# Mutating a minibinder against outer envelope pore protein 21

The target is chloroplastic outer envelope pore protein 21 from Pentapetalae.

Target sequence: METSLRYGGDSKALKIHAKEKLRIDTNTFFQVRGGLDTKTGQPSSGSALIRHFYPNFSATLGVGVRYDKQDSVGVRYAKNDKLRYTVLAKKTFPVTNDGLVNFKIKGGCDVDQDFKEWKSRGGAEFSWNVFNFQKDQDVRLRIGYEAFEQVPYLQIRENNWTFNADYKGRWNVRYDL

Starting minibinder: GLRPAARRRAEYRAERARRSSRQQRRSIYALLRQLRRKYRSGQASPKMVAFFIYLFRRRLAES

The predicted pose of the binder on its target:
């Protein structure tokens, strides 16, 4: 189980977050996430997804439900204060042989439970990773573009710290526990 | 594809998690204390607060 503290410019509240990935099959996982706003005591986010990885294509498909109030940056930044059905897809293209530098195409759709409204999300993302176990170094730089809102975004990670920001001035900081 | 790099990163993150620092454990204890206070206060989502108390107790047990 992965846990973290999160803070973002829109909510201006400390949030706690937990994620668990349960293996159903060799390439199939059930992923559950939840977030709690510690200022209000209200849920800030949640999701339950079945995800399948296709190793021959370096691709992932996922279906489930999600809820996300604010402080999202990148392909997940749409404000979503209702629980909606979601589908997602991702394909990864290695730039280097070890895959530490890679390019991704991401897409998804959030559908209201009455199926009358839906919101698409998607874009492209370039990732550069530096990883050295012996020096306890885990650094990642991501730059991406969300095509439906037409917003460039950035992520920088250094060990337990992650910073996200986009060109609309949205940002968040994450500390992994 | 990206399996070798993703595997190495997953192995590194798993190893780091097993070596939970004293500071991370102290932070989780402090969060549990804060969450218990919110549960006692009858916040608008007491069931959600209780669920997160359970999740963080599990996280602490994993470390």
């Amino acid at each position: 189980m992965e846990t973290s503290l999160r803070y973002g410019g829109d909510s201006k509240a400390l949030k706690i977050h937990a994620k668990e990935k349960l293996r159903i099959d060799t390439n199939t996982f059930f992923q559950v996430r939840g977030g709690l706003d510690t200022k209000t005591g209200q849920p800030s986010s949640g999701s339950a997804l079945i995800r399948h990885f296709y190793p021959n294509f370096s691709a992932t498909l996922g279906v489930g439900v999600r809820y996300d109030k604010q402080d999202s940056v990148g392909v997940r930044y749409a404000k979503n204060d209702k629980l909606r059905y979601t589908v997602l897809a991702k394909k990864t293209f290695p730039v280097t042989n070890d895959g530490l530098v890679n390019f991704k195409i991401k897409g998804g759709c959030d559908v209201d439970q009455d199926f009358k409204e839906w919101k698409s999300r998607g874009g492209a993302e370039f990732s550069w990773n530096v990883f050295n176990f012996q020096k306890d170094q885990d650094v990642r730089l991501r730059i991406g573009y969300e095509a439906f809102e037409q917003v460039p975004y950035l992520q920088i990670r250094e060990n337990n710290w992650t910073f996200n920001a986009d060109y609309k001035g949205r940002w968040n900081v994450r500390y992994d526990l | 594809g990206l399996r070798p790099a993703a595997r190495r990163r997953a192995e590194y993150r798993a190893e780091r998690a097993r070596r939970s620092s004293r500071q991370q454990r102290r932070s989780i204890y402090a969060l549990l204390r804060q969450l218990r206070r919110k549960y006692r206060s009858g916040q608008a989502s007491p069931k959600m607060v209780a669920f997160f108390i359970y999740l963080f107790r599990r996280r602490l047990a994993e470390s």

Every structure and binding change described here is a computer prediction rather than a laboratory observation.

## Trial 1: Q24Y

The starting binder, our first parent, cannot be placed reliably on the target, so Q24 in its helix 2 has no assignable contacts. Does Q24Y increase binding, decrease it or leave it unchanged?

Result: Predicted binding decreases. The placement remains uncertain, so contacts cannot explain why.

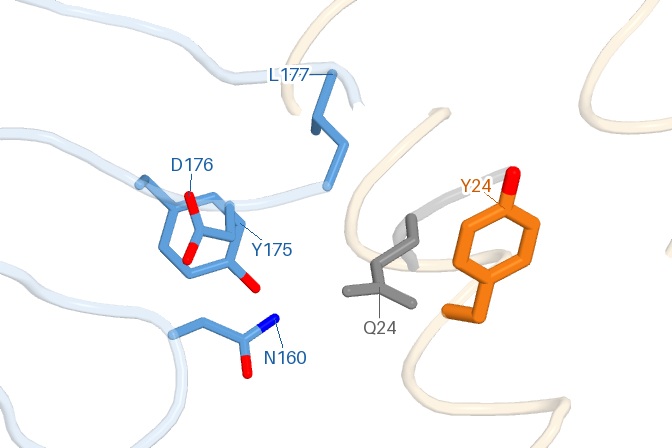
Q24Y near target Y175, D176 and L177, with the old side chain gray, the new one orange and target residues blue. These views use one predicted model apiece and draw its polar contacts as dashes; only those that persist from model to model count as bonds in the text.

## Trial 2: S27I

S27, also in helix 2, likewise has no dependable contacts. Does S27I compromise recognition of the target?

Result: No, predicted recognition improves greatly, and this becomes the parent. The binder now settles into a defined position, with I27 against target L177. Replacing a small polar group with a branched hydrocarbon probably supplies a hydrophobic foothold.

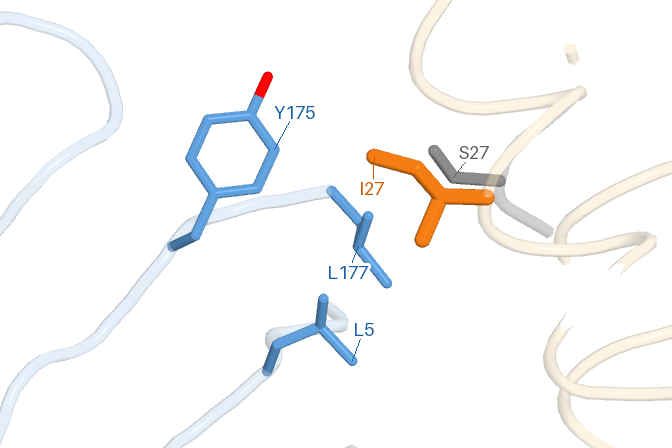
S27I beside target L5, Y175 and L177.

## Trial 3: S45G and F52I

Loop residue S45 shares a backbone hydrogen bond with target G41, while F52 in helix 3 lies against target I16, G34, G35 and L36. Do S45G and F52I together hurt binding?

Result: Yes, predicted binding suffers badly, and the binder has no reliable placement. Isoleucine may cover the glycine-rich surface less well than a flat ring, and glycine may loosen the loop, but the effects are not separated.

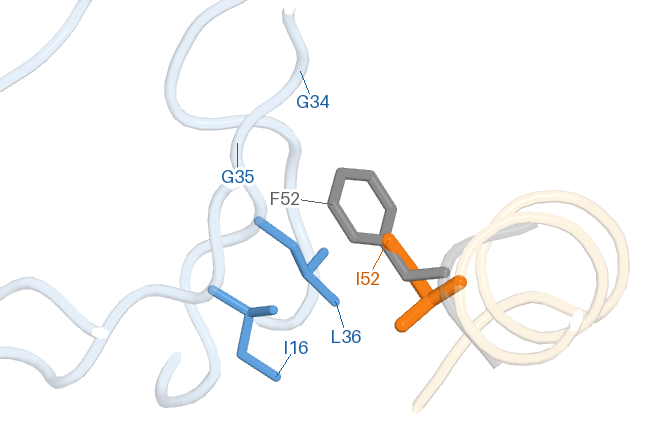
F52I with target I16, G34, G35 and L36.

## Trial 4: Y12F and L35F

Y12 in helix 1 touches target F131 and F133 and hydrogen-bonds to D136. L35 in helix 2 contacts target I16. Would you expect Y12F plus L35F to destabilise the complex?

Result: Yes, the modelled complex is likely destabilised. F12 adds contacts with target Q137 and D138 but lacks the hydroxyl that bonded to D136. F35 keeps target I16 and reaches T38, while binder L31 loses I16. Either the missing hydroxyl or the extra bulk could be responsible.

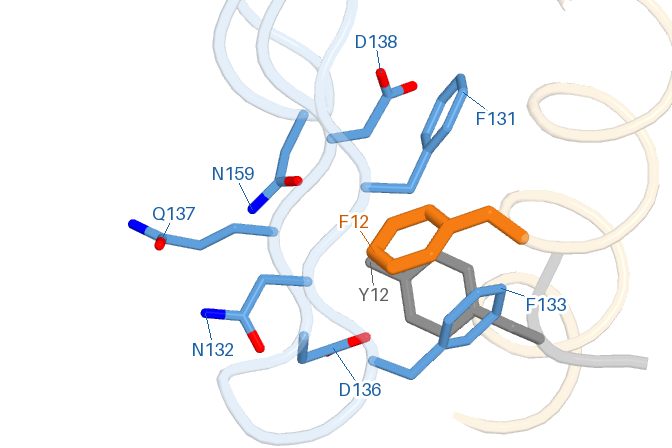
Y12F near target F131, F133 and D136, with the old binder overlaid on the new pose.

## Trial 5: R58K

R58 in helix 3 forms a salt bridge with target E20. For binding, is R58K an upgrade or a downgrade?

Result: Neither; it is a predicted sideways move, and the parent stays. K58 keeps the bridge and touches target M1, suggesting that either positive side chain serves.

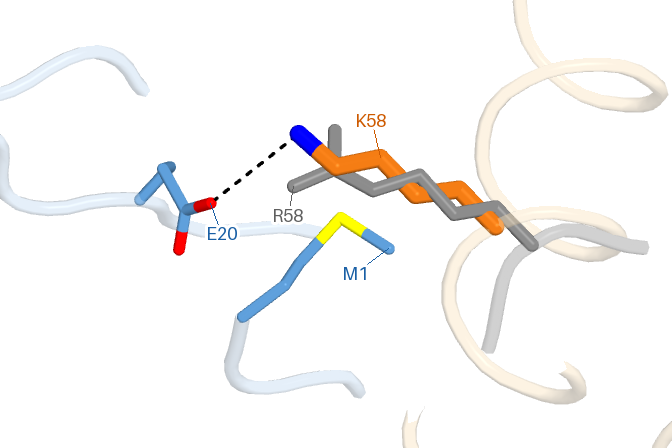
R58K with target M1 and E20.

## Trial 6: L55Y

L55 in helix 3 rests against target M1. Is binding preserved, improved or reduced following L55Y?

Result: Predicted binding is preserved, and the parent stays. Y55 touches target M1 and T3. Binder M48 takes over target G34 and G35 from F52, and I27 slips off target L177, so gains and losses may cancel.

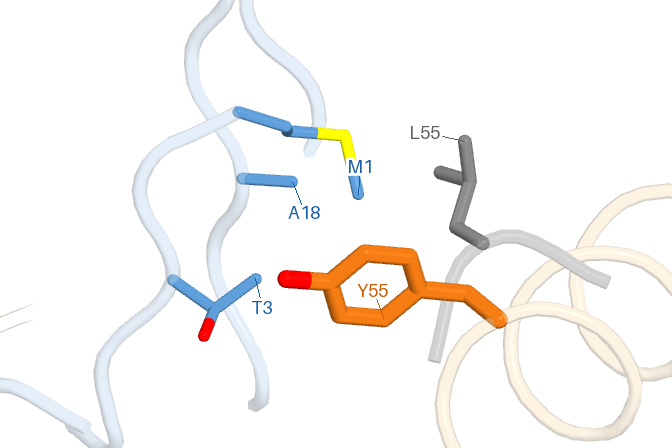
L55Y near target M1, T3 and A18.

## Trial 7: L35Q

L35Q puts a polar amide where leucine meets target I16. Is binding increased, decreased or unchanged?

Result: Predicted binding decreases sharply, and no trustworthy arrangement of the complex remains. Glutamine is similar in size, so the likely problem is chemistry: an isoleucine side chain offers an amide no hydrogen bonds to replace those with water.

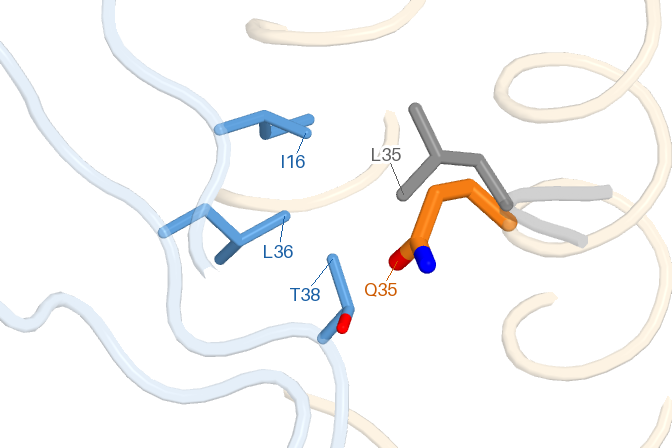
L35Q beside target I16, L36 and T38.

## Trial 8: R8K and R59L

R8 in helix 1 touches target F133. R59 in helix 3 hydrogen-bonds to target T3 and the backbone of L177. Do R8K and R59L compromise recognition?

Result: Yes, predicted recognition is severely compromised, and the binder's position becomes uncertain. Leucine cannot make arginine's side-chain hydrogen bonds, a plausible cause, although R8K may contribute.

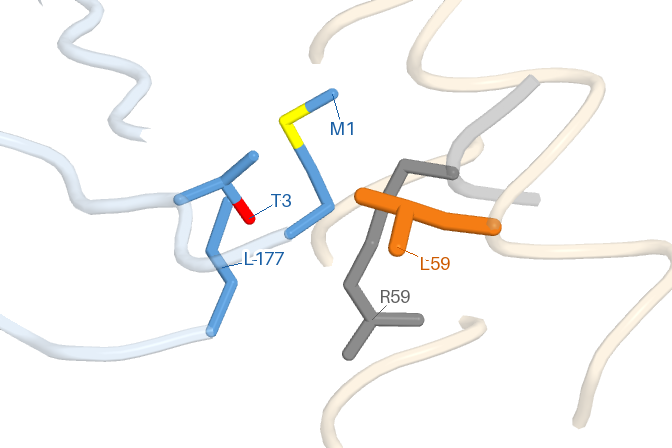
R59L with target M1, T3 and L177.

## Trial 9: A44G

A44, in the loop between helices 2 and 3, touches target G41. Does removing its methyl group with A44G hurt binding?

Result: No, it is predicted to help greatly, and this becomes the parent. G44 makes a backbone hydrogen bond with target T40, and binder V49 now meets target G41. Glycine's conformational freedom may let the two loops fit together better.

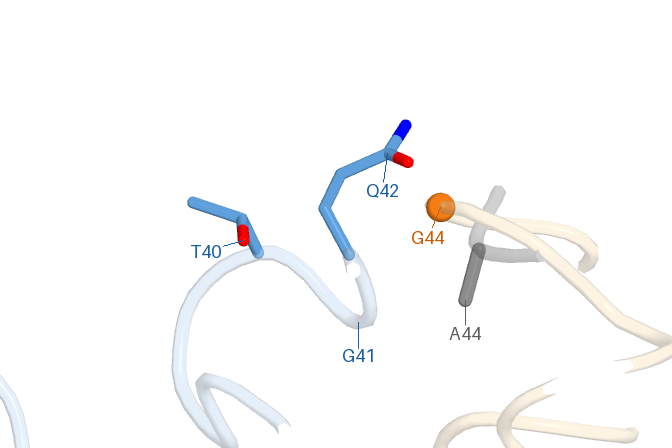
A44G beside target T40, G41 and Q42.

## Trial 10: R3S

R3, in the binder's opening loop, only grazes target D98. Is R3S an upgrade or a downgrade?

Result: Neither; predicted binding is about the same, and the parent stays. S3 sits against target D98 while binder A5 loses target L100, apparently an even trade.

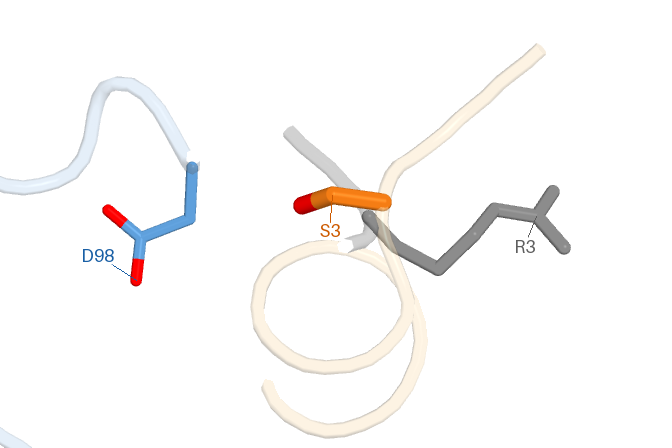
R3S next to target D98.

## Trial 11: R9K

R9 in helix 1 hydrogen-bonds to target N129, touches F131 and forms a salt bridge with D138, but lies near the target's positive R140. Is binding preserved, improved or reduced following R9K?

Result: Predicted binding is preserved, and the parent stays. K9 merely brushes target F131. Arginine's polar contacts may bring little net benefit, perhaps being offset by repulsion from R140.

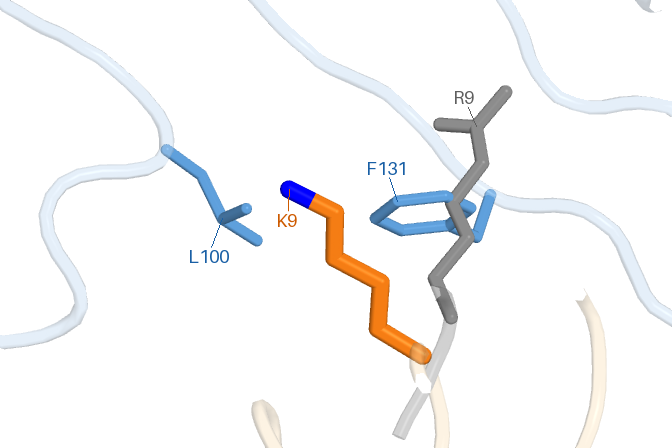
R9K near target L100 and F131, with the old binder overlaid on the new pose.

## Trial 12: R59V

R59 hydrogen-bonds to target T3 and L177, linking the two ends of the target chain. Would you expect R59V to destabilise the complex?

Result: Yes, strong destabilisation is predicted. V59 touches only target M1, and distant binder R13 loses a salt bridge with target D176. This single mutation suggests that arginine's reach and hydrogen bonding matter, consistent with trial 8.

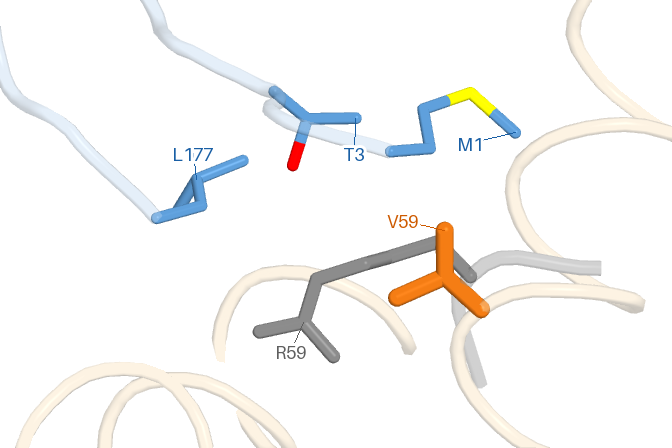
R59V with target M1, T3 and L177.

## Trial 13: K38R

K38 in helix 2 hydrogen-bonds to the backbone of target K39 and touches G41. Does K38R increase binding, decrease it or leave it unchanged?

Result: Predicted binding is essentially unchanged, and the parent stays. R38 adds a hydrogen bond to the backbone of target T38, but binder G44 loses its bond to target T40, possibly cancelling the gain.

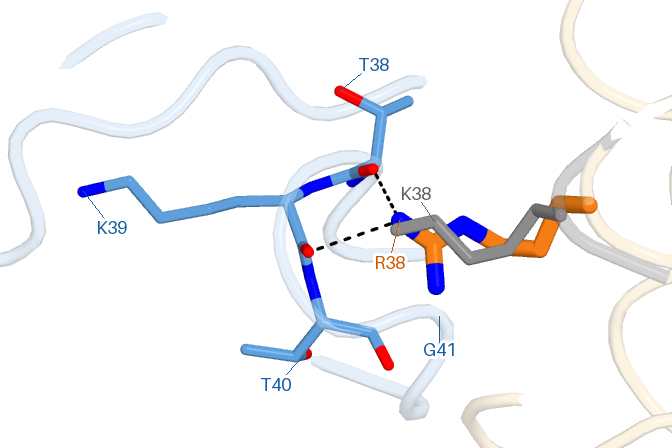
K38R alongside target T38, K39, T40 and G41.

## Trial 14: A6Q

A6 in helix 1 makes glancing contact with target D98 and G99. Does A6Q compromise recognition?

Result: No, predicted recognition is unaffected, and the parent stays. Q6 hydrogen-bonds to the backbone of target G99, which may do little more than replace a bond to water.

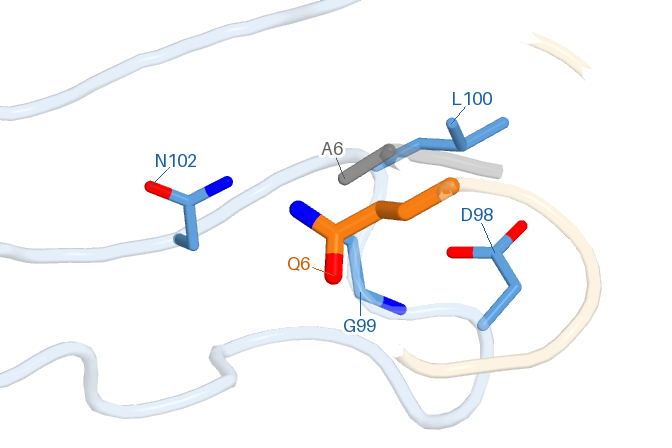
A6Q near target D98, G99 and L100.

## Trial 15: F52S

The ring of F52 covers target I16, G34, G35 and L36. Before F52S goes on an order sheet, does it hurt binding?

Result: Yes, predicted binding suffers. S52 scarcely reaches target I16 and L36. Glycines leave a strand's surface open for a broad side chain, and serine is probably too small and polar to fill that space.

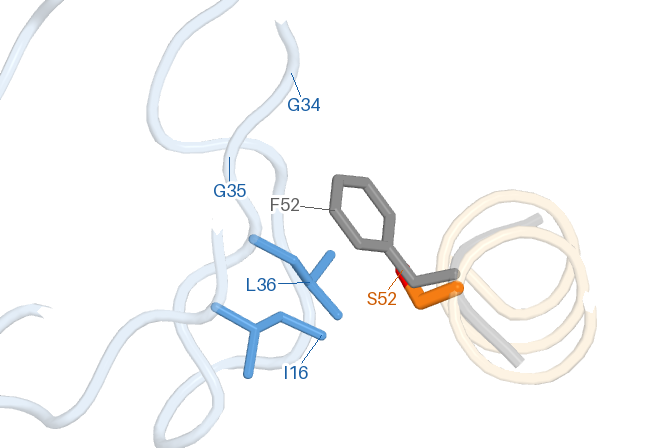
F52S with target I16, G34, G35 and L36.

## Trial 16: R9L and L55A

R9 contacts target N129, F131 and D138 near the like-charged R140, while L55 touches target M1. Would you expect R9L plus L55A to destabilise the complex?

Result: No, the modelled complex is likely stabilised, and this becomes the parent. L9 nestles against target L100, N129 and F131, and A55 still touches target M1. Binder A6 and R13 gain hydrogen bonds to target D98 and N129, respectively. Leucine plausibly suits this partly hydrophobic patch and avoids repulsion, but neither mutation is tested alone.

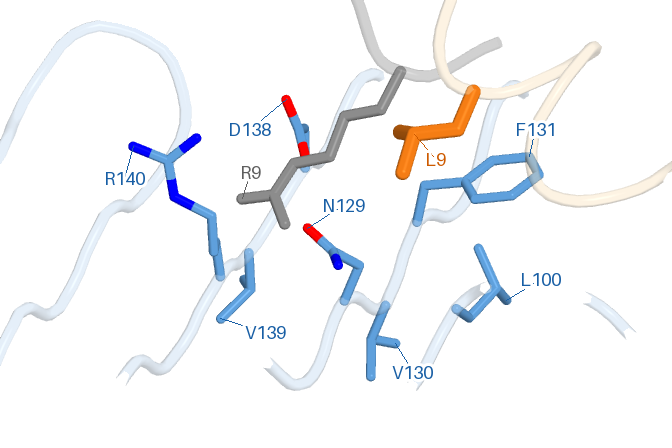
R9L among target L100, N129, F131, D138 and R140.

## Trial 17: R3S

In this parent, R3 lies against target P94, D98 and G99. Is R3S an upgrade or a downgrade here?

Result: Neither; the prediction is another sideways move, and the parent stays. S3 hydrogen-bonds to the backbone of target D98 while binder A6 loses its own bond there, so one may substitute for the other.

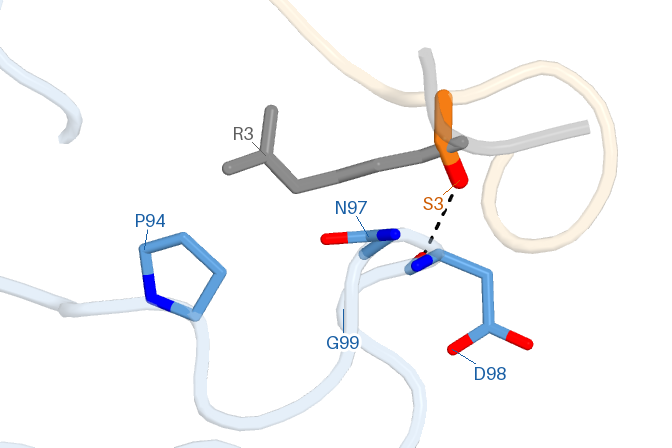
R3S near target P94, D98 and G99.

## Trial 18: L35A and A55Q

L35 contacts target I16, and A55 contacts target M1. Is binding preserved, improved or reduced following L35A and A55Q?

Result: Predicted binding is greatly reduced. A35 makes no consistent target contact, while Q55 still touches target M1, and binder F51 loses target A18. Lost hydrophobic packing at position 35 would fit trial 7, though A55Q may share the blame.

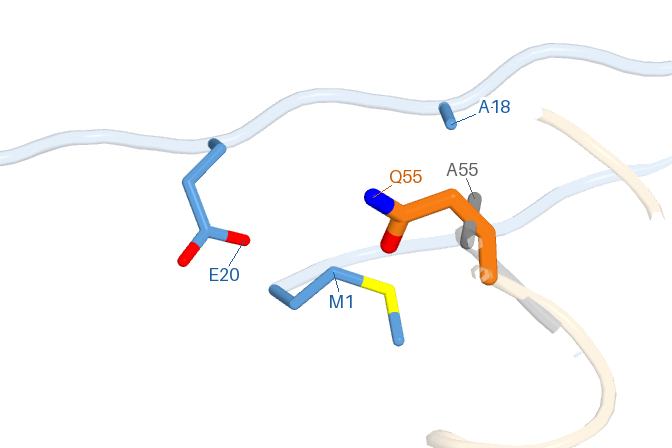
A55Q near target M1, A18 and E20.

## The resulting design: R9L, S27I, A44G and L55A

The best design overall comes from trial 16. It ranks far above the start and has a confidently predicted interface.

Final sequence: GLRPAARRLAEYRAERARRSSRQQRRIIYALLRQLRRKYRSGQGSPKMVAFFIYAFRRRLAES

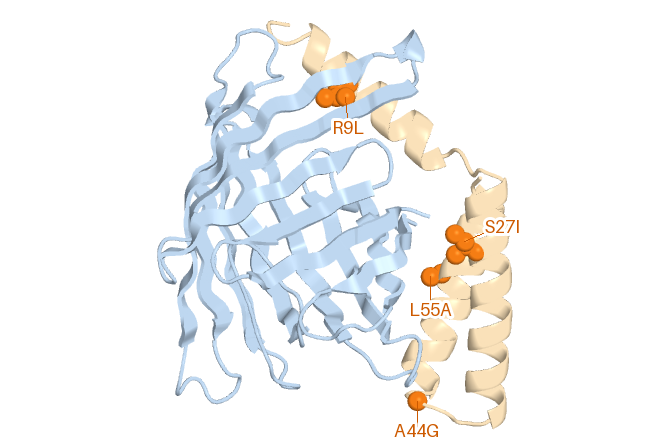
The whole final complex, with the target pale blue, the binder pale orange and side chains that differ from the start as orange spheres.

## What this target wants from a binder

The predictions favor hydrophobic side chains on helices 2 and 3: isoleucine at 27 against target Y175 and L177, leucine at 35 against target I16, and phenylalanine at 52 across target I16 and G34 to L36. They also favor arginine at 59, which reaches the backbone of target L177, and glycine at 44, beside the target loop around T40 and G41.

On helix 1, the preferred design has leucine at 9 against target L100 and F131, a benefit seen only together with alanine at 55. It also keeps Y12, whose hydroxyl bonds to target D136. Binder positions 3, 6 and 55 allow some variety, and either lysine or arginine serves at 38 and 58.

The predictions argue against serine at 27 or 52, glutamine at 35 and a short hydrophobic side chain at 59. They also caution against chasing extra hydrogen bonds, since those added by Q6 and R38 bring no computed gain in binding.